Designing a binder for a C2 domain-containing protein from Cyperoideae

Target sequence: MPGSFQLKFDVKVIKLAEFIEKGSDEKLFIRYYIPAFGDRRIQVDTKEIQSNKNVSWNECASFVCHVNSDQIEQLDSSRITFELRSKRTRQIFGGMTRSKLLAGGEILWKDVLESKGMQLEKWVKFSQKSGKLDGFKLPNLLVEMKAQVTRDAILHGKRRCGSDKVCDWAGSEVDMFSVETLID

Starting binder: MIIIRLSDGTEITVTDNKITIRLAPDNDSVSVAIERKDNVYEIEVYSVETGEVLQSVEVDVDD

In silico complex, binder last:
Amino acid sequence: MPGSFQLKFDVKVIKLAEFIEKGSDEKLFIRYYIPAFGDRRIQVDTKEIQSNKNVSWNECASFVCHVNSDQIEQLDSSRITFELRSKRTRQIFGGMTRSKLLAGGEILWKDVLESKGMQLEKWVKFSQKSGKLDGFKLPNLLVEMKAQVTRDAILHGKRRCGSDKVCDWAGSEVDMFSVETLID
Amino acid sequence: MIIIRLSDGTEITVTDNKITIRLAPDNDSVSVAIERKDNVYEIEVYSVETGEVLQSVEVDVDD
């Protein structure tokens, strides 16, 4: 309990360096997984882009995770896994909602934390997952990550917040609209 | 607790027993859908104009 920390990080999925040209009816997207801090696994999917174009997402997600000192130490052996996936829009087999895993890659948390300012822009090298490379080139994925670790002053309470500007809940917008669901 | 802020400004807060989704203020071009399938909540941010999904997040839950 003592030694609570706040891990803030951004994941920006930028673009593919070079993409495999296929029929125009395939779409590509990136799926990545956030390590299970506090027992929840988070999966993020980017939008789907036609594979016959320059594939650029420029999508950012920001995360604030409440962690303890043991979890911070475990980051040195942790990674963010990225998957390149394709999805066909034609209903040939009735399975339009499922995607195919084409390639996988990763960023080591250690590399982010050791980068200057804890900010890393990296071409993630994809490796093939299917074992067949039939007319495919495996592109690299440009990703930018930025991280910050601060001591937690009970961000989510009416507790303060010392030198920290993360009182978003306490000084929050009056015009925000929200939806809640309970997890059984 | 995990707080996720997406590109459009949508904010998702996940606690042990609750998911809260806060829409970005003053942004009427985007809406959110949430659906539970098995042990997963799927949250989709989509364009109101085109219906296109802009980002999605899945959160594993324990039943």

Every structure and outcome here comes from computer prediction, and none has been confirmed by experiment.

1. Problem: What does Ile2→Val + Arg5→Ser + Leu6→Phe + Ile21→Phe do to the starting binder's predicted affinity? Solution: Lowers it sharply, leaving no reliable placement on the target. In the starting design, the parent for now, Ile2 rests against target Cys65 and Leu6 grazes target Cys60 and Ala61. Arg5 and Ile21 pair backbones with target Ser62 and Val179. Bulky rings may disturb these strand pairings, though no mutation is tested alone.

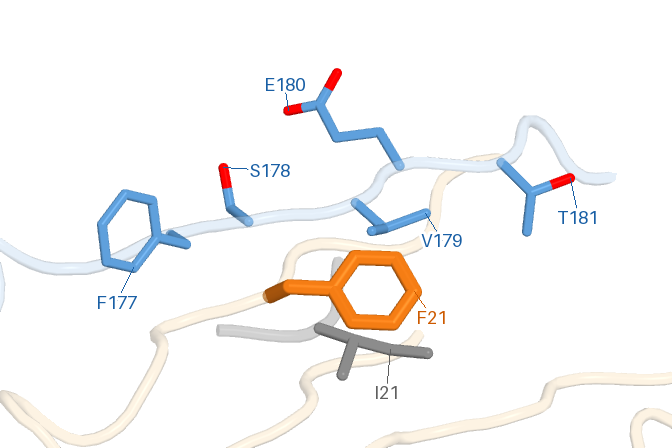
Binder Ile21→Phe, overlaid on the parent near target Ser178, Val179 and Glu180, with the old side chain gray, the new one orange and target residues blue. These views use one predicted model apiece and draw its polar contacts as dashes; the text follows the consensus of the predictions, so the two can differ.

2. Problem: Judge the Arg5→Val + Lys18→Arg + Arg22→Tyr + Leu54→Trp variant: does predicted binding drop? Solution: Yes, steeply, and no dependable complex emerges. The parent's Lys18 forms a salt bridge with target Glu180, Arg22 lies against target Ser178, and Leu54 pairs backbones with target Lys47. Arginine keeps the charge at 18, so its different shape or the other mutations may be responsible.

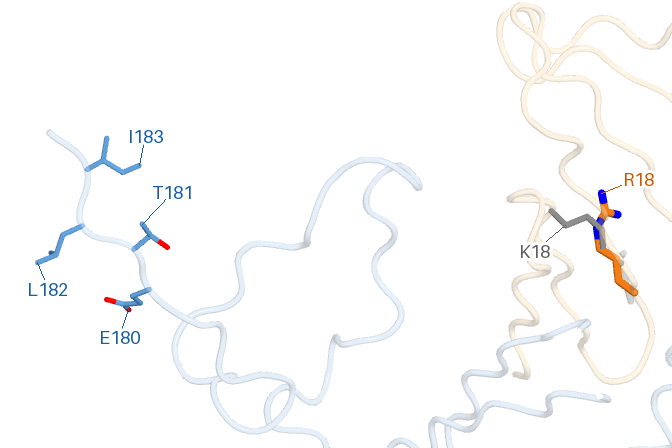
Binder Lys18→Arg beside target Glu180 and Leu182.

3. Problem: Does Leu6→Ile + Ile21→Met + Arg36→His + Glu58→Asp leave predicted binding better or worse than the parent's? Solution: Much worse, with the binder's position unresolved. The parent's Glu58 lies along target Gln43 and pairs with its backbone, while Arg36 brushes target Asp184. Aspartate and methionine generally favor strands less than the residues they replace, which could loosen the pairings at 58 and 21.

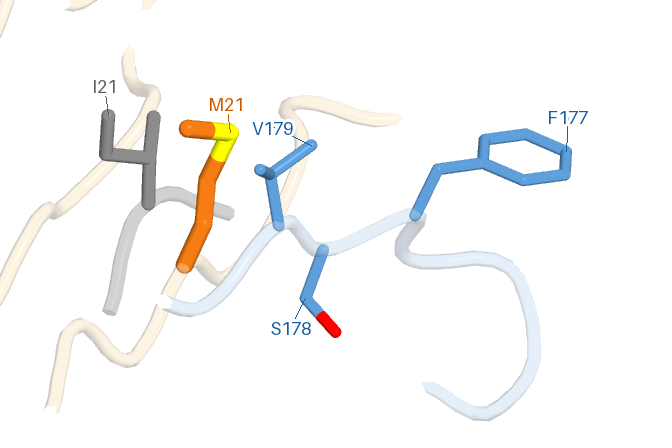
Binder Ile21→Met, overlaid on the parent near target Phe177, Ser178 and Val179.

4. Problem: Is Ile2→Phe + Arg5→Leu + Asn17→Ile + Pro25→Tyr bad news for predicted binding? Solution: Yes, it suffers badly, and no trustworthy arrangement appears. In the parent, loop residue Asn17 makes a backbone hydrogen bond with target Ile183, and Pro25 touches target Asp175. Asparagine adopts turn shapes that isoleucine resists, and phenylalanine may crowd the space by target Cys65.

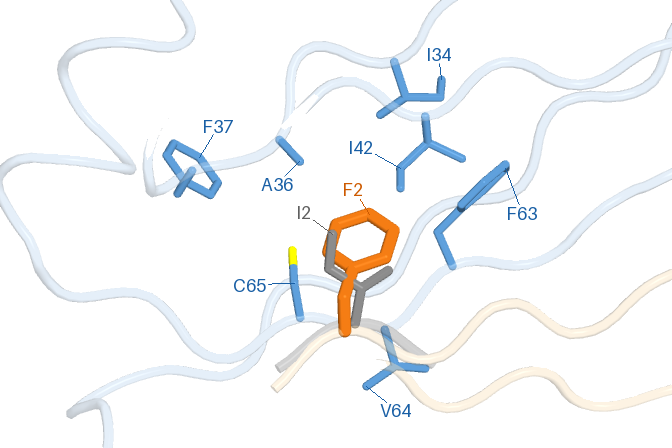
Binder Ile2→Phe among target Ala36, Phe63 and Cys65.

5. Problem: How does Arg5→Lys + Ser7→Asn + Ala24→Pro + Ser56→Lys affect predicted affinity? Solution: It raises it, and this variant becomes the parent. Lys56 keeps serine's backbone pairing with target Asp45 and adds packing and a salt bridge there, despite the like charge of target Arg31 nearby. Lys5 and Asn7 preserve the bonds to target Ser62 and Cys60, and position 24 still has no lasting contact. Binder Tyr41 and Val59 gain packing on target Ile183 and Arg40, while binder Gln55 loses it on target Glu59. The salt bridge is a plausible but unisolated source of the gain.

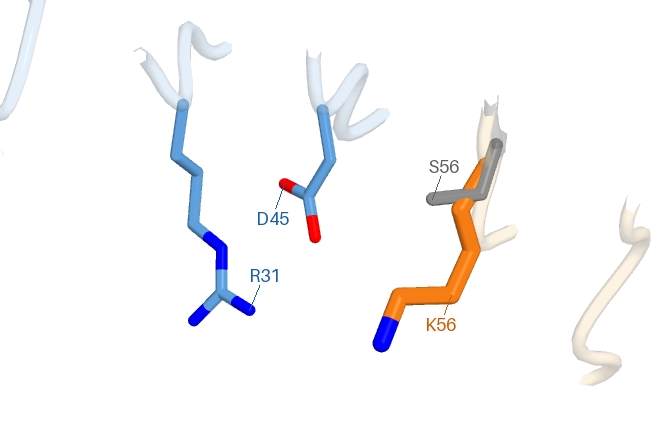
Binder Ser56→Lys with target Arg31 and Asp45.

6. Problem: Judge Asn17→Leu + Leu23→Phe + Lys56→Leu: does modelled binding drop? Solution: Yes, heavily, and the binder finds no convincing seat. Leucine at 56 cannot form the salt bridge to target Asp45, though the starting design docks without one. The variant also alters the loop at 17 and enlarges Leu23, which in the parent packs against target Phe177 and bonds to its backbone.

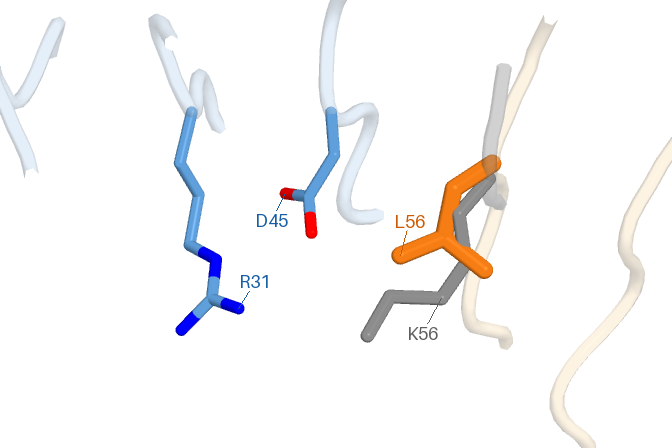
Binder Lys56→Leu, overlaid on the parent near target Arg31 and Asp45.

7. Problem: Is Asn17→Gly + Leu23→Tyr + Tyr41→Lys + Lys56→Pro predicted to bind better or worse than the parent? Solution: Far worse, with no credible docking. The parent's Tyr41 covers target Thr181 and Ile183 and hydrogen-bonds to the backbone of target Leu182, a job that flexible, charged lysine probably does poorly. Proline at 56 lacks the amide hydrogen used in strand pairing, which may break the link to target Asp45.

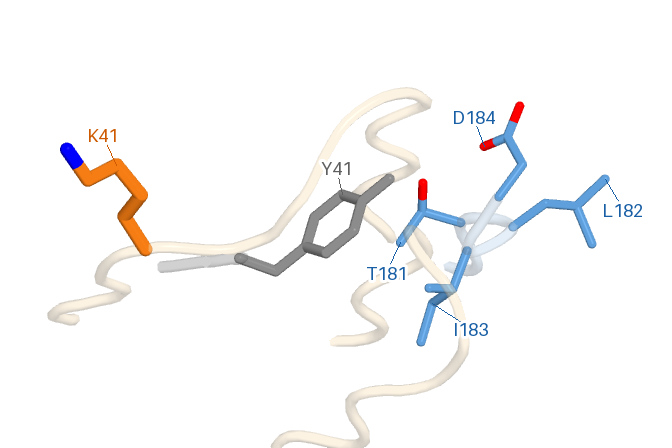
Binder Tyr41→Lys, overlaid on the parent near target Thr181, Leu182 and Ile183.

8. Problem: Does Ile4→Met + Asn17→Thr + Arg36→Glu + Val53→Thr spell trouble for predicted binding? Solution: Yes, serious trouble, and the complex becomes uncertain. The parent's Ile4 nestles against target Ile42 and Phe63, a hydrophobic patch that may prefer its branched shape. Glutamate at 36 could repel target Asp184, and the loop at 17 changes again. Val53 only skims target Lys47.

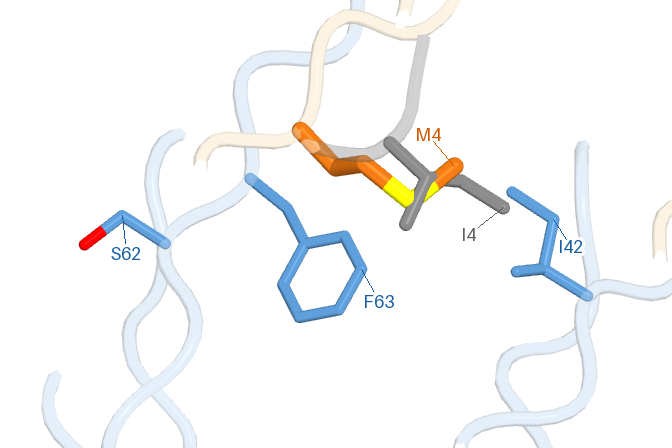
Binder Ile4→Met against target Ile42 and Phe63.

9. Problem: What does Ile2→Ala + Lys5→Leu + Gln55→Lys + Glu58→Gln do to computed affinity? Solution: Lowers it greatly, with no settled binding mode. Alanine removes most of the side chain that meets target Cys65, and leucine strips the charge from the position paired with target Ser62. The parent's Gln55 lightly touches target Val44, Asp45 and Glu59, and Glu58 lies on target Gln43. The blame cannot be divided among them.

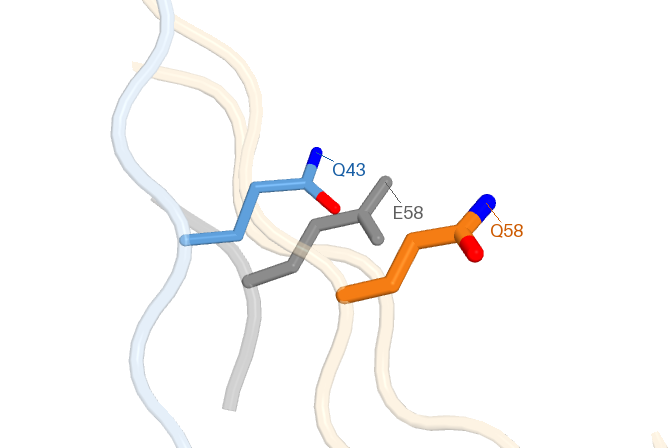
Binder Glu58→Gln, overlaid on the parent near target Gln43.

10. Problem: Judge the Asp26→Gly + Val32→Ala + Val45→Ala variant: does predicted binding drop? Solution: No, it climbs, and these mutations carry forward in the new parent. Positions 26 and 45 have no lasting target contact before or after, and 32 gives up a faint one with target Val179. Binder Asp60 gains a backbone hydrogen bond to target Arg40. Smaller side chains may let the fold settle differently, but the contacts explain little.

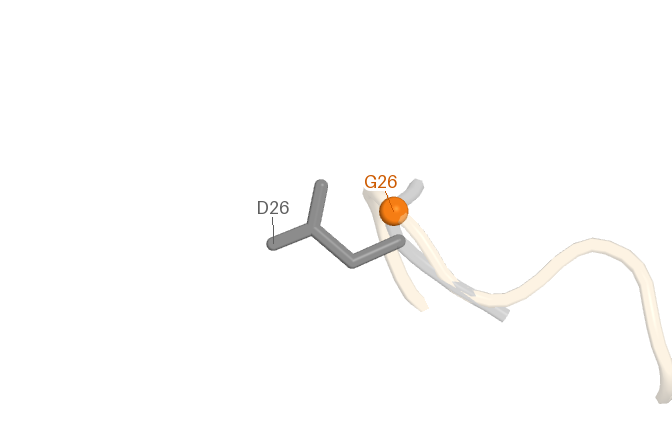
Binder Asp26→Gly, with no target residue close enough to draw.

11. Problem: Does Met1→Leu + Lys18→Leu + Ile19→Lys leave expected binding better or worse? Solution: Much worse, and the binder shifts on the target. Position 1 moves from target His66 to Leu182, and 18 trades its salt bridge with target Glu180 for packing on Ala61. Ile19 pairs with target Thr181 and packs against Ile183, whereas Lys19 merely brushes target Asp45 and Thr46. The backbone bonds from binder Asn17 and Ile21 also vanish. Swapping the charged and hydrophobic positions probably mismatches this target strand.

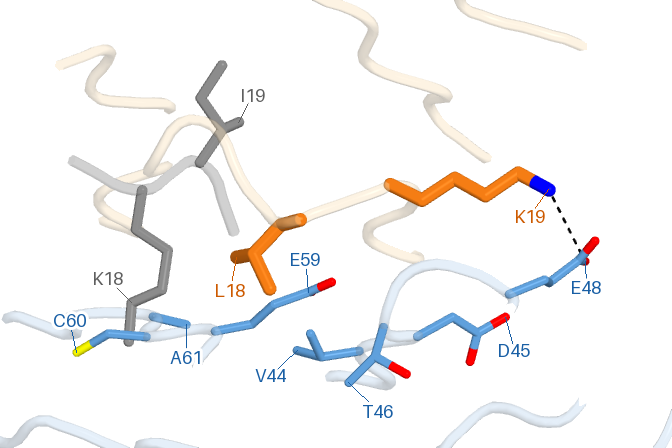
Binder Lys18→Leu + Ile19→Lys, with the designs overlaid near target Asp45, Thr46 and Ala61.

12. Problem: Is Lys5→Arg + Leu6→Ile + Leu23→Phe + Glu52→Asp bad news for modelled binding? Solution: Yes, very bad, and the binder cannot be placed reliably. Arg5 pairs with target Ser62 in the starting design, so it seems an unlikely sole cause. Leu6 and Glu52 have only glancing contacts in the parent. A ring at 23 may strain the backbone bond to target Phe177, in keeping with rounds 6 and 7.

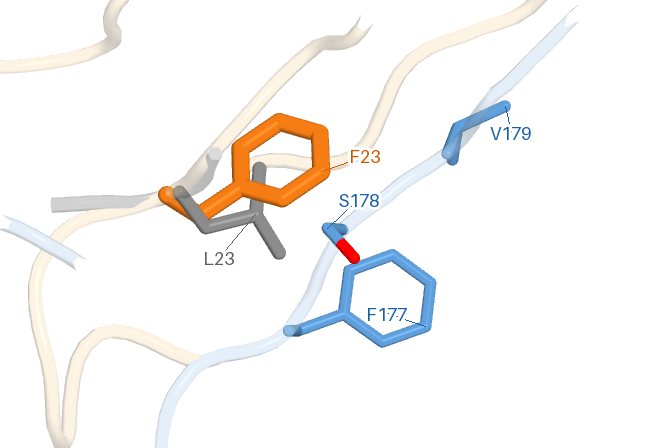
Binder Leu23→Phe beside target Phe177, Ser178 and Val179.

13. Problem: What happens to predicted affinity with Thr20→Arg + Glu52→Asn + Lys56→Arg + Val57→Leu? Solution: It falls a long way, and no firm complex is found. The parent's Thr20 packs against target Glu180, and Val57 skims target Ile42, Gln43 and Val44. Arginine could in principle still pair with target Asp45, so charge at 56 is evidently not enough. Losing strand-favoring threonine and valine may contribute.

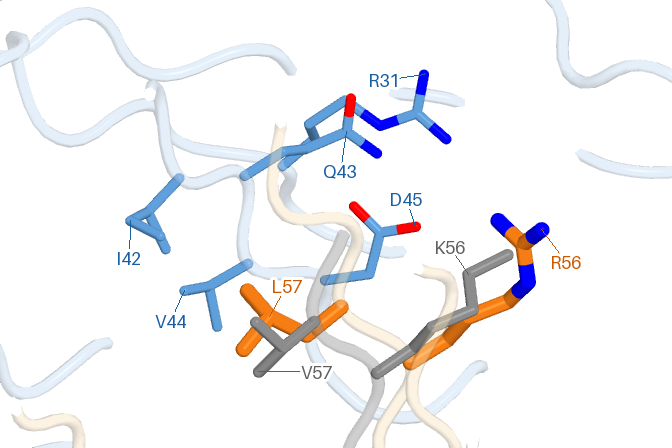
Binder Lys56→Arg + Val57→Leu, overlaid on the parent near target Arg31, Val44 and Asp45.

14. Problem: Judge Ile4→Val + Ile34→Tyr + Leu54→Ile + Lys56→Tyr: does computed binding drop? Solution: Yes, severely, leaving the docking in doubt. Valine offers less surface to target Ile42 and Phe63, and tyrosine at 56 has no positive charge for target Asp45. Leu54, paired with target Lys47, changes shape, while a ring may crowd position 34, which grazes target Thr181 in the parent.

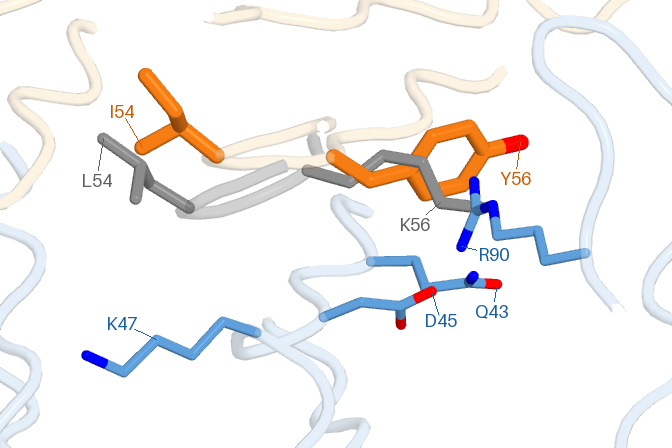
Binder Lys56→Tyr + Leu54→Ile near target Asp45 and Lys47.

15. Problem: Is Ile4→Val + Asn17→Met + Ile34→Tyr + Glu58→Gln expected to bind better or worse than the parent? Solution: Far worse, again without a believable placement. Val4 and Tyr34 recur from round 14, now with Lys56 intact, which casts suspicion on them. However, the residues bonded to target Ile183 and Gln43 also change, so the cause stays open.

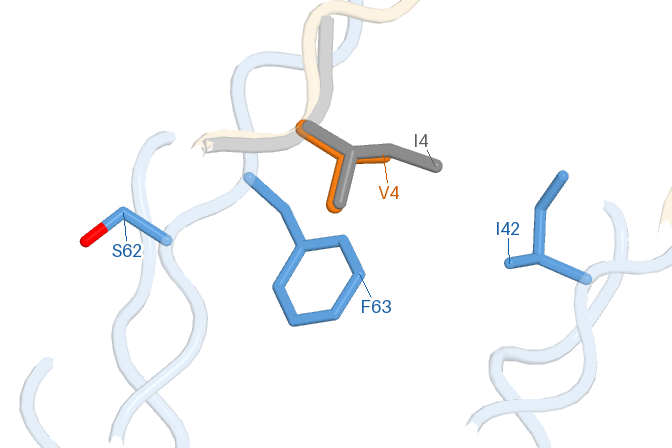
Binder Ile4→Val, overlaid on the parent near target Ile42 and Phe63.

16. Problem: Does Ile2→Phe + Ile4→Met + Asn7→His + Lys18→Arg hurt predicted binding? Solution: Yes, greatly, and the binder relocates. Positions 2, 4 and 7 lose their hold on target Cys65, Ile42, Phe63 and Cys60, and binder Met1 and Ile3 lose their backbone bonds. Arg18 leaves target Glu180 for a salt bridge with Asp10 and contacts with Cys60 and Ser62. These apparently cannot make up for the detached first strand.

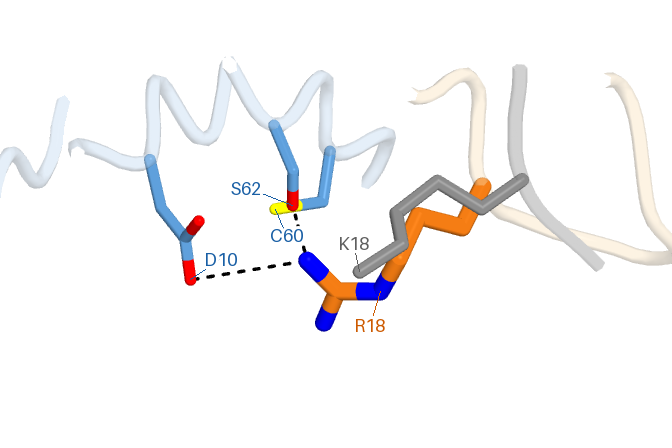
Binder Lys18→Arg, with the designs overlaid near target Asp10, Cys60 and Ser62.

17. Problem: What does Leu6→Glu + Asp16→Glu + Asn17→Ala + Lys56→Ala do to expected affinity? Solution: Lowers it drastically, and no clear complex forms. The parent's Asp16 makes a backbone hydrogen bond to target Arg40 while sitting near the like-charged target Asp39. Glutamate keeps that charge, and Ala56 cannot bridge to target Asp45. Changing both 16 and 17 may also reshape the loop that holds target Ile183.

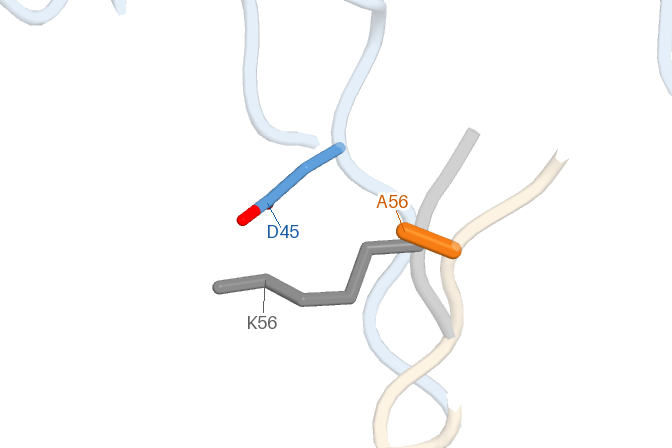
Binder Lys56→Ala, overlaid on the parent near target Asp45.

18. Problem: Judge the Val40→Thr + Glu44→Arg + Glu58→Gln + Asp62→Gln variant: does predicted binding drop? Solution: No, it climbs, and this variant becomes the parent. Gln58 retains the backbone pairing and packing with target Gln43 and adds a hydrogen bond, plausibly because an amide can both donate and accept. Positions 40 and 44 have no lasting target contact, and 62 now brushes target Asp39 as well as Arg40. Binder Lys56 sits near target Lys87 instead of Arg31. Gln58 also appears in the losses of rounds 9 and 15, so any benefit seems to depend on the accompanying mutations.

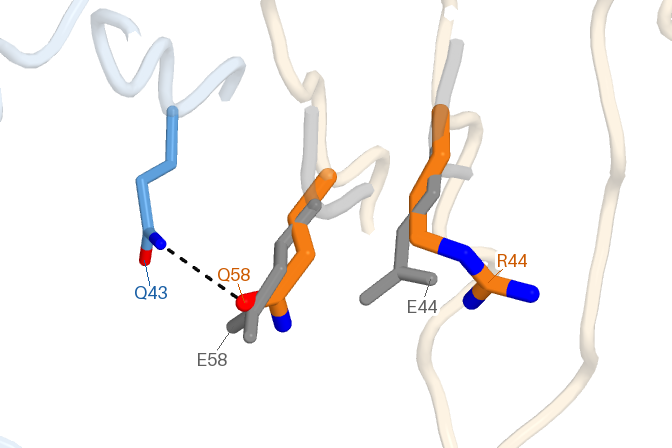
Binder Glu58→Gln + Glu44→Arg, with target Gln43.

The best design overall combines rounds 5, 10 and 18. Its modelled interface is confident, and its predicted binding is far better than the starting binder's.

Final binder: MIIIKLNDGTEITVTDNKITIRLPPGNDSVSAAIERKDNTYEIRAYSVETGEVLQKVQVDVQD

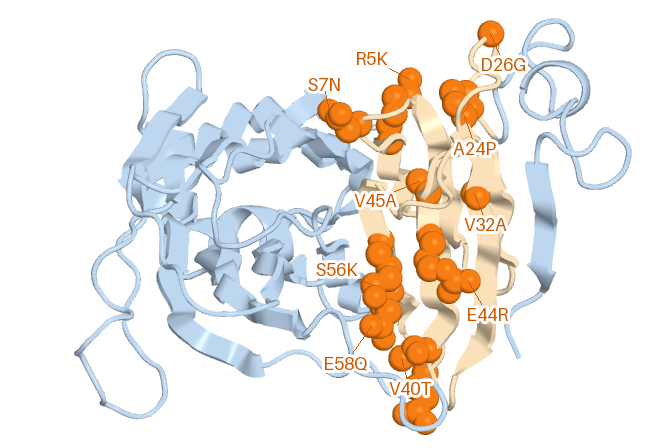
The final complex, with the target pale blue, the binder pale orange and side chains that differ from the start as orange spheres.

The predictions favor a binder that pairs backbones along three stretches of this target. Binder residues 1 to 7 follow target His66 to Cys60, residues 17 to 23 follow target Ile183 to Phe177, and residues 54 to 60 follow target Lys47 to Arg41.

The favored hydrophobic side chains on the binder are isoleucine at 2 and 4 against target Cys65, Ile42 and Phe63, isoleucine at 19 against target Ile183, leucine at 23 against target Phe177, and valine at 59 against target Ile42. Tyrosine at 41 suits target Thr181 and the Leu182 backbone. The favored polar choices are lysines at 18 and 56 for target Glu180 and Asp45, glutamine at 58 for target Gln43, and asparagine in the loops at 7 and 17.

The predictions disfavor variants that replace binder Asn17 or Lys56, resize Ile2 or Ile4, put rings at 21, 23 or 34, or move the charge from 18 to 19. Because mutations always come in groups, these warnings apply most firmly to the combinations tried.